# Designing a minibinder for an Actinocrinis cold shock domain

The target is a cold shock domain-containing protein from Actinocrinis, and the sequence used may be just one domain of it.

Target sequence: MSTTGTVKWFNGSKHYGFIAPDGGGRDVFVHRSALRHSGLAELQDGARVSFDLTQDAEHAFAANLVLLEAQADTKAPAETEAQAETGAHANV

The starting design is a helical minibinder of 85 residues.

Starting sequence: NYYLEKIRRALEKYGVPPHVKNEILRKIKAFEERGSDSYDEMIDLLLDIIDIVSEKASRRIANKVKLVIVSLIIEIMKEKARASQ

Computed backbone of the complex, before any changes:
Amino acid sequence: MSTTGTVKWFNGSKHYGFIAPDGGGRDVFVHRSALRHSGLAELQDGARVSFDLTQDAEHAFAANLVLLEAQADTKAPAETEAQAETGAHANV
Amino acid sequence: NYYLEKIRRALEKYGVPPHVKNEILRKIKAFEERGSDSYDEMIDLLLDIIDIVSEKASRRIANKVKLVIVSLIIEIMKEKARASQ
């Protein structure tokens, strides 16, 4: 059974980001190599996703990621330059 | 370099096939020859290595190496954020 979660942020320039898993716990790293089967180049913040979880005692990453529902592509991605695990922007 | 030594150790520890290991070692050596101390360039290298192992190593080996790389990326992101403050 796959793990589900919500994308916290995804850096479109470097093609990596983090997912908040539905069950809680540590954020899950995601890289474009996990998106290949979905035909996705990037993920939107807040996207609902399913993925295979690989982890050890300290860290986790996603593989074989798919969208749980279609996302609207954001053509102006917020480059979160060194904004590590939160990705939240106060500019609205 | 601390991060590069961790990668080298992981490549040996998890038995990465020689052709994959040698490809990664060449990228590491090219990075070292540039003399870069940029966190962004180190993250770029680490992300390239994830692509290489994901494509060319078995899933089992790739997963073990990727866990090491993810830990290093997270460390670098935290150091990069401190340096930017």

The target's site is built on strands carrying Trp9, Tyr16, Phe18, Phe29, His31, Thr54, Gln55, Ala60 and Phe61. Loops add Lys14, Asp56 and His59, and a helical stretch adds Arg32, Ser33 and Arg36. The binder faces this surface with helices 3 and 4.

Every structure and binding outcome here is computed, and none has been measured. Each design is made from the current lead, the best so far, and compared with it. Substitutions are always in the binder.

## The aromatic face and His31

Design 1 changes Glu5 to Asp and Lys66 to Met. Does predicted binding go up, down or stay flat?

Result: Up, and this becomes the current lead. Binder position 5 has no steady target contact in either form. Met66 rests against the target's Phe61, as lysine did. An uncharged, flexible chain may suit that ring better, though the paired substitutions share the credit.

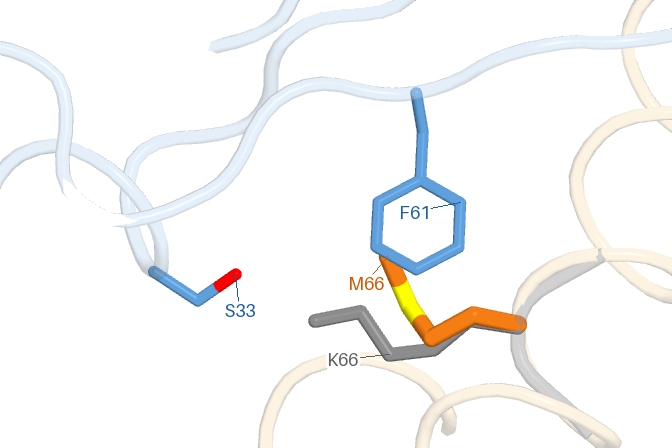
Lys66 to Met near the target's Ser33 and Phe61, with the old side chain gray, the new one orange and target residues blue. In every panel, a dashed line is a polar contact in that particular model; some don't hold up in repeat predictions, and the text doesn't count them.

Design 2 changes Ile50 to Gln and Ile74 to Ala. What is the verdict?

Result: Strongly detrimental to predicted binding. Gln50 keeps the target's His31 but loses Phe29. Ala74 loses the target's Phe18 and only grazes His59. Both substitutions take hydrophobic surface away from aromatic rings, a likely cause of the drop.

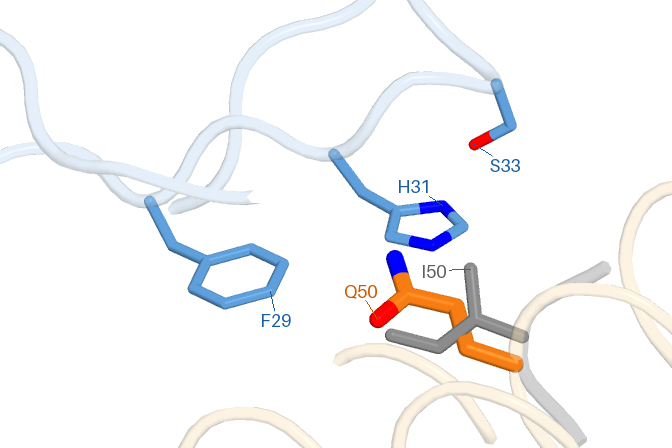
Ile50 to Gln beside the target's Phe29, His31 and Ser33.

Design 3 changes Leu47 to Ser and Met66 to Arg. Keep, cut or indifferent?

Result: Cut; modelled binding is far worse. Leu47 lies against the target's Lys14, Tyr16 and His31, whereas serine offers only a hydrogen bond to His31. Arg66 leaves the target's Phe61 and just brushes Ser33. Binder Ile50 also loses Phe29. The hydrogen bond apparently cannot repay so much lost packing.

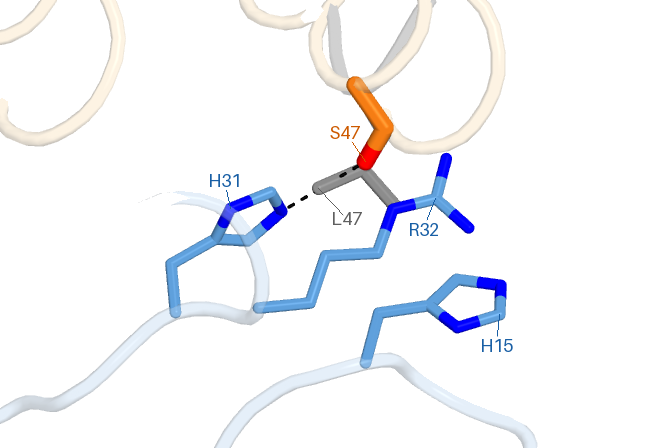
Leu47 to Ser with the target's His15, His31 and Arg32, the old binder overlaid on the new pose.

Design 4 changes Leu47 to Phe, Asp51 to Glu, Ile73 to Val and Ile74 to Leu. Is predicted binding up, down or flat?

Result: Down. Glu51 keeps the salt bridge to the target's Arg32 and adds one to Arg36. However, Phe47 loses the target's Lys14, Val73 hardly reaches Phe29, and Leu74 loses His59. Binder Asp44 also gives up its salt bridge to Lys14. Staying hydrophobic does not guarantee the same fit.

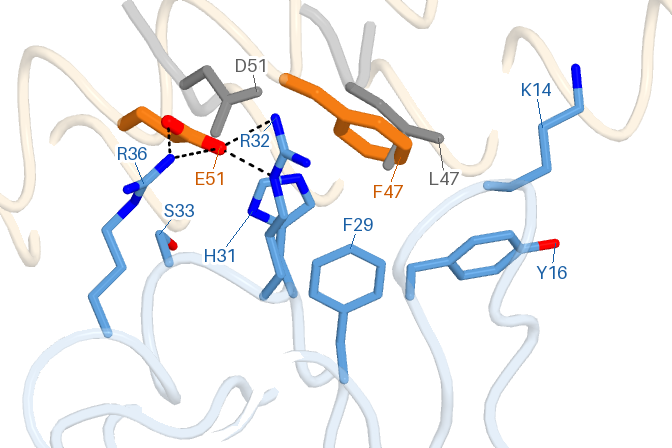
Leu47 to Phe and Asp51 to Glu among the target's Lys14, Tyr16, His31, Arg32 and Arg36.

Design 5 changes Leu47 to Phe, Leu67 to Ala, Ile73 to Leu and Ile74 to Thr. How is it judged?

Result: Strongly detrimental in the prediction, with no reliable placement of the binder. In the current lead, Leu67 spans the target's Thr54, Gln55, Asp56 and Phe61. Alanine is probably too short to do so, but there are no new contacts to test that idea.

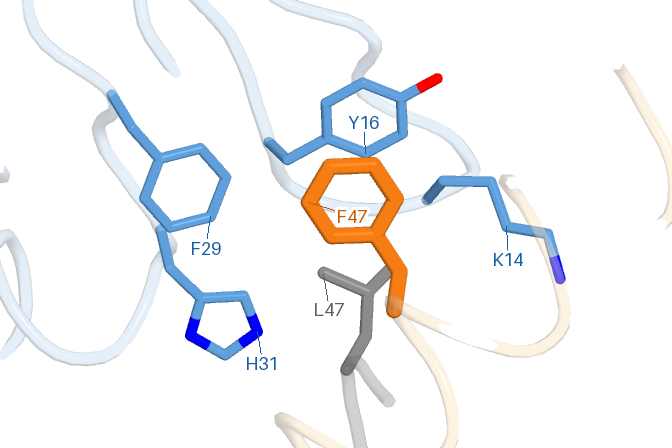
Leu47 to Phe with the target's Lys14, Tyr16, Phe29 and His31.

## Around Phe29 and Phe61

Design 6 changes Ile50 to Tyr and Met66 to Tyr. What is the call: keep, cut or indifferent?

Result: Cut; predicted binding worsens. Tyr50 still meets the target's Phe29 and His31, and Tyr66 still meets Phe61. Nearby, though, binder Leu47 loses His31 and binder Asn63 loses the target's Thr54. The bulky rings may unsettle their neighbors.

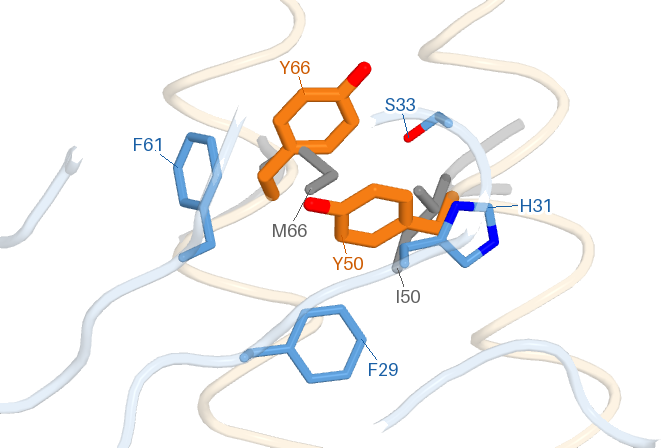
Ile50 to Tyr and Met66 to Tyr facing the target's Phe29, His31, Ser33 and Phe61.

Design 7 changes Ile50 to Arg, Ser54 to Phe, Leu67 to Gly and Ile74 to Val. Which way does modelled binding move?

Result: Far down, and the pose is too uncertain to read. Glycine removes the side chain at binder position 67 and tends to destabilize a helix, while Arg50 replaces a hydrophobic partner of the target's Phe29 with a charge. Either could contribute.

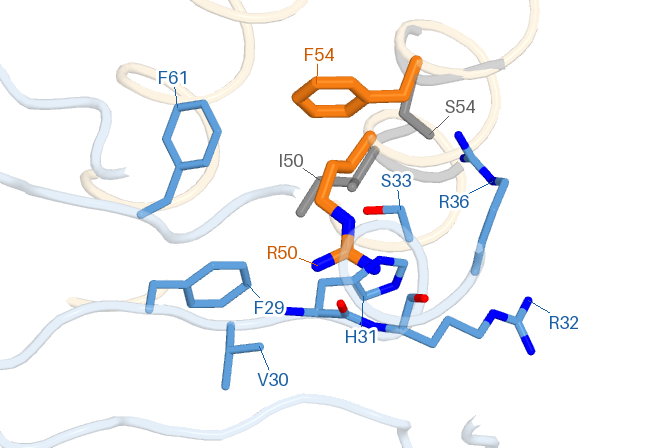
Ile50 to Arg and Ser54 to Phe, overlaid on the earlier pose near the target's Phe29, His31, Ser33 and Arg36.

Design 8 changes Glu55 to Asp and Leu67 to Val. What is the verdict?

Result: Strongly detrimental to predicted binding. Binder Asp55 and Asp51 both gain salt bridges to the target's Arg36. Val67 keeps the target's Asp56 and Phe61 but loses Thr54 and Gln55. Leucine's reach seems to matter more than the added charge pairing.

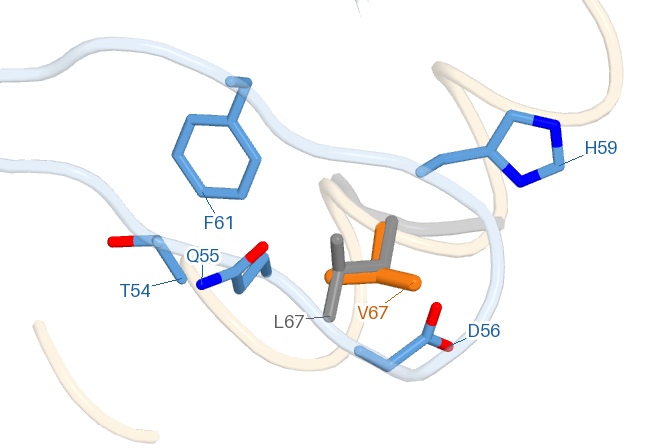
Leu67 to Val against the target's Thr54, Gln55, Asp56 and Phe61.

Design 9 changes Glu55 to Asn and Ile73 to Phe. Keep, cut or indifferent?

Result: Cut; binding is predicted to worsen. Asn55 forms a hydrogen bond to the target's Arg36, which glutamate only skirted. Phe73 keeps the target's Phe29 and adds Tyr16. These apparent gains do not explain the decline.

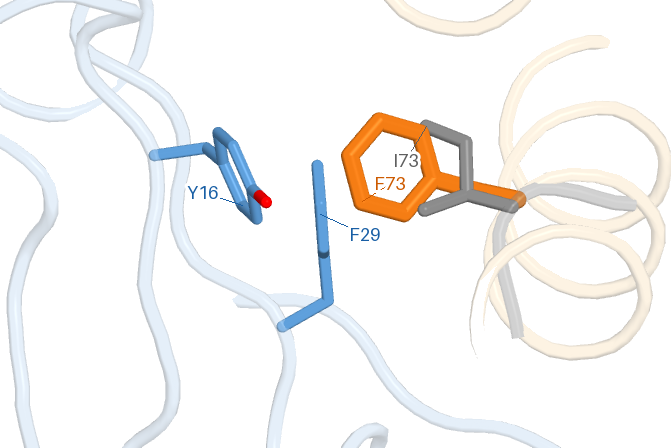
Ile73 to Phe beside the target's Tyr16 and Phe29, the old binder overlaid on the new pose.

Design 10 changes Asp40 to Phe and Val70 to Ile. Is predicted binding up, down or flat?

Result: Down. Phe40 leans on the target's Lys14, which aspartate scarcely reaches in the current lead. Ile70 adds the target's Phe61 to Phe29, but binder Leu47 loses His31. Added bulk may shift the fit, and the binder also loses a negative charge near the target's lysine.

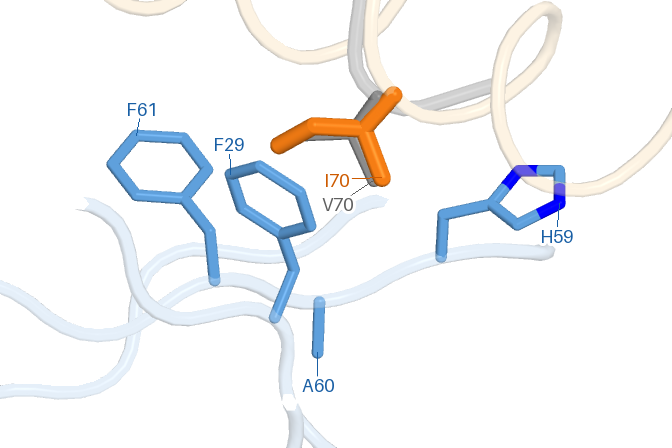
Val70 to Ile among the target's Phe29, His59, Ala60 and Phe61.

## Helix 4 along Phe18, His59 and Phe61

Design 11 changes Leu72 to Val and Ile74 to Thr. How is it judged?

Result: Neutral; predicted binding is about the same, and the current lead stays. Binder position 72 makes no steady target contact. Thr74 keeps the target's His59 but loses Phe18, while binder Asp51 gains a salt bridge to Arg36. Threonine branches like isoleucine and may preserve enough of its shape, or the bridge may offset a loss.

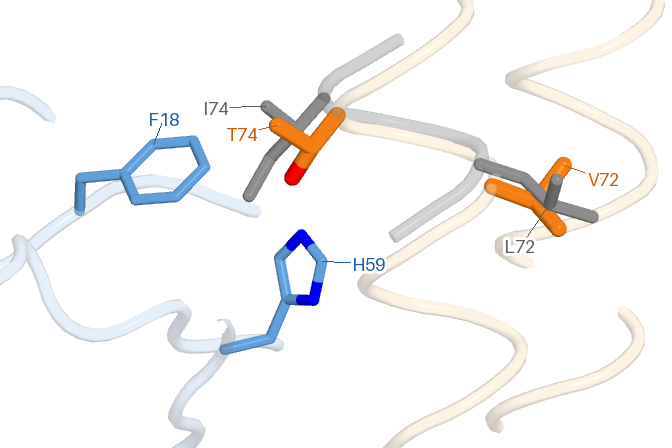
Ile74 to Thr and Leu72 to Val, shown with the target's Phe18 and His59.

Design 12 changes Met66 to Leu, Leu67 to Arg, Ile73 to Val and Met77 to Leu. What is the call?

Result: Cut; modelled binding is much worse. Leu66 retains the target's Phe61, but Arg67 loses Gln55 and Asp56, Val73 nearly leaves Phe29, and Leu77 trades Trp9 for Tyr16. Binder Asn63 loses the target's Thr54 and Phe61. Helix 4 appears to loosen along its length, despite new polar contacts from helix 3.

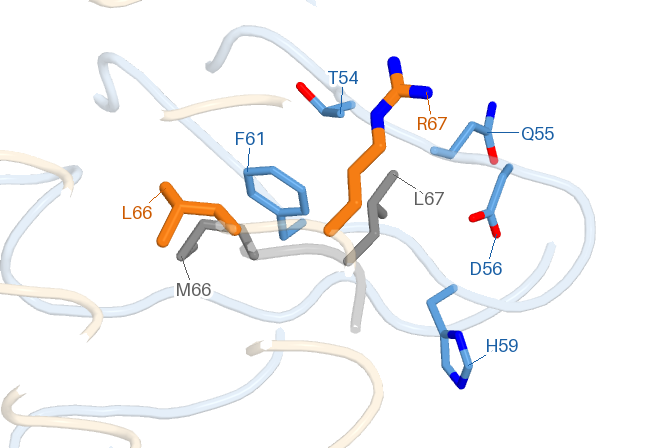
Leu67 to Arg and Met66 to Leu near the target's Thr54, Gln55, Asp56 and Phe61.

## The polar rim and the His59 loop

Design 13 changes Asp44 to Gln, Leu47 to Asn, Asp51 to Tyr and Ser54 to Asn. Does predicted binding rise, fall or stay flat?

Result: Flat, so the current lead is unchanged. The salt bridges to the target's Lys14 and Arg32 disappear. Instead, Asn47 hydrogen-bonds to the target's His31 and the backbone of Lys14, Tyr51 to His15 and Arg32, and Asn54 to Ser33. Helix 4 also gains packing against the target's Tyr16 and His59. Together these seem to replace what is lost, so position 47 can be polar in the right company.

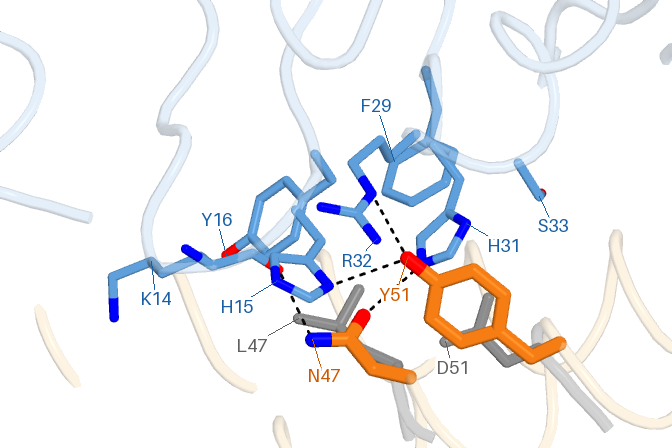
Leu47 to Asn and Asp51 to Tyr among the target's Lys14, His15, His31, Arg32 and Ser33.

Design 14 changes Asp37 to Glu, Ala57 to Leu, Ser71 to Gly and Leu72 to Val. What is the verdict?

Result: Beneficial to predicted binding; this becomes the current lead, with all its substitutions carried forward. Binder positions 37, 57 and 72 have no steady target contact before or after. Gly71 only grazes the target's His59, where serine rested against it. Binder Asp51 gains the salt bridge to Arg36, but that also appears in designs that do not improve. The contacts leave the gain largely unexplained.

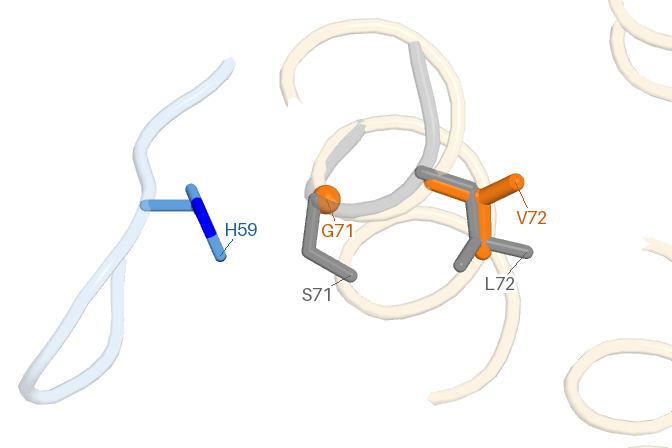
Ser71 to Gly and Leu72 to Val with the target's His59, the old binder overlaid on the new pose.

Design 15 changes Asp51 to Glu, Ser54 to Arg, Glu55 to Ala and Ile73 to Glu. Keep, cut or indifferent?

Result: Cut; predicted binding falls sharply. Glu51 keeps the bridges to the target's Arg32 and Arg36, Arg54 hydrogen-bonds to Ser33, and Ala55 loses a faint contact with Arg36. Glu73 still lies against the target's Phe29. A carboxylate beside that nonpolar ring is probably costly, as may be a new positive charge near the target's arginines.

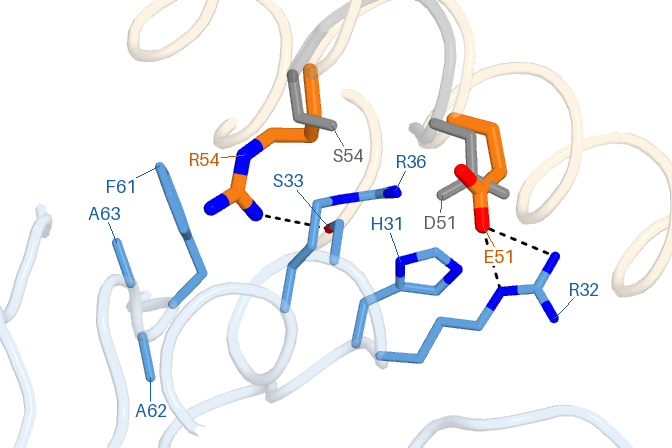
Asp51 to Glu and Ser54 to Arg near the target's His31, Arg32, Ser33 and Arg36.

## The Asp56 and Tyr16 flanks

Design 16 changes Leu67 to Glu and Val70 to Ile. Is modelled binding up, down or flat?

Result: Far down. Glu67 loses the target's Thr54 and Gln55 and sits close to Asp56, where like charges should repel. Ile70 again adds the target's Phe61, but farther along the helix binder Ile74 loses Phe18 and Met77 loses Trp9.

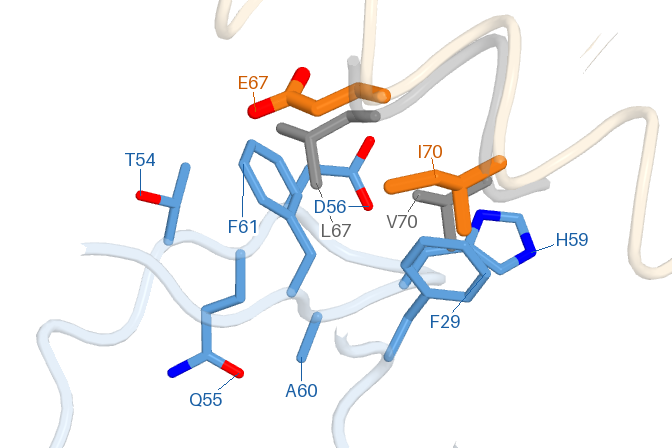
Leu67 to Glu and Val70 to Ile facing the target's Phe29, Thr54, Gln55, Asp56 and Phe61.

Design 17 changes Leu47 to Pro, Asp51 to Ser, Ser54 to Ala and Leu67 to Glu. How is it judged?

Result: Strongly detrimental in the prediction, which yields no trustworthy pose. Proline probably distorts helix 3, Ser51 cannot form salt bridges with the target's arginines, and Glu67 could again oppose Asp56. These effects cannot be separated.

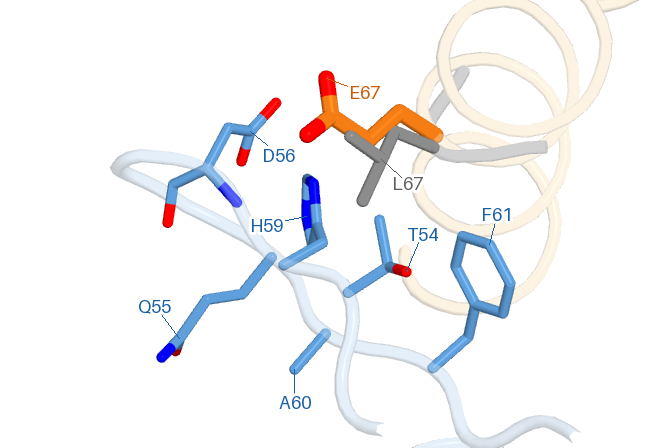
Leu67 to Glu, overlaid on the earlier pose near the target's Thr54, Gln55, Asp56 and Phe61.

Design 18 changes Leu47 to Tyr, Glu55 to Lys, Val70 to Ile and Gly71 to Thr. What is the call?

Result: Cut; predicted binding is far worse, and the binder cannot be placed with confidence. Larger side chains at 47, 70 and 71 may crowd the interface, and Lys55 could repel the target's Arg36. Both ideas rest on the current lead's structure.

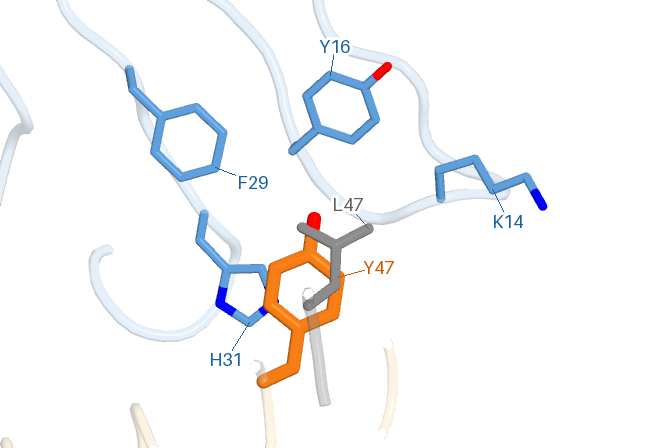
Leu47 to Tyr with the target's Lys14, Tyr16, Phe29 and His31.

Design 19 changes Leu47 to Phe and Ser54 to His. Which way does predicted binding move?

Result: Far down. Phe47 keeps the target's Tyr16 and His31 but again loses Lys14. His54 only skims the target's Ser33 and Phe61, offering little over serine. Every design with a ring at 47 fares worse, suggesting a poor fit, although other substitutions always accompany it.

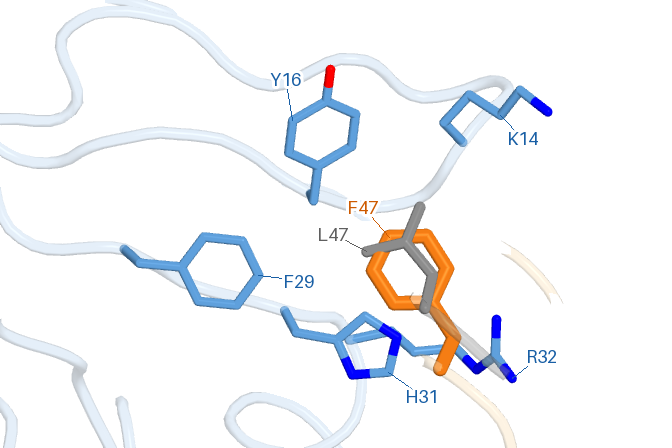
Leu47 to Phe among the target's Lys14, Tyr16, His31 and Arg32.

## What this target wants from a binder

Design 14 is the best overall, with a confidently modelled interface and better predicted binding than the start. It carries Glu5 to Asp and Lys66 to Met from design 1, plus Asp37 to Glu, Ala57 to Leu, Ser71 to Gly and Leu72 to Val.

Final sequence: NYYLDKIRRALEKYGVPPHVKNEILRKIKAFEERGSESYDEMIDLLLDIIDIVSEKLSRRIANKVMLVIVGVIIEIMKEKARASQ

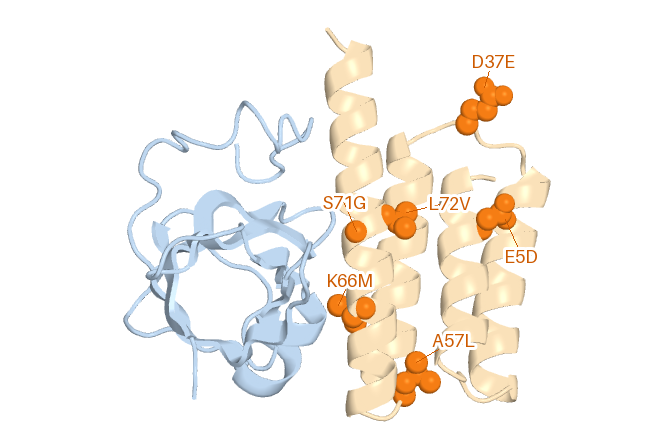
The final complex, with the target pale blue, the binder pale orange and side chains that differ from the start as orange spheres.

The predictions favor medium-sized, nonaromatic hydrophobic side chains over the target's aromatic face. On binder helix 4, Leu67 has the strongest case: it spans the target's Thr54, Gln55, Asp56 and Phe61, and every design replacing it fares far worse, though none changes it alone. Met66 and Asn63 also meet the target's Phe61, Val70 and Ile73 cover Phe29, and Met77 reaches Trp9, Tyr16 and Phe18. Ile74 contacts the target's Phe18 and His59, with threonine tolerated in one design.

On binder helix 3, the predictions favor Ile50 against the target's Phe29 and His31, and Leu47 against Lys14, Tyr16 and His31, with Ile43 also on Tyr16. Acidic side chains suit the positive rim, where binder Asp44 pairs with Lys14 and Asp51 with Arg32 and Arg36. A coordinated set of hydrogen-bonding residues there does about as well.

The predictions disfavor shortening or charging position 67, placing rings at 47, 50 or 73, and putting charges against the target's Phe29. Extra contacts, including salt bridges, do not reliably raise predicted binding, so the favored approach is to preserve the close hydrophobic fit first.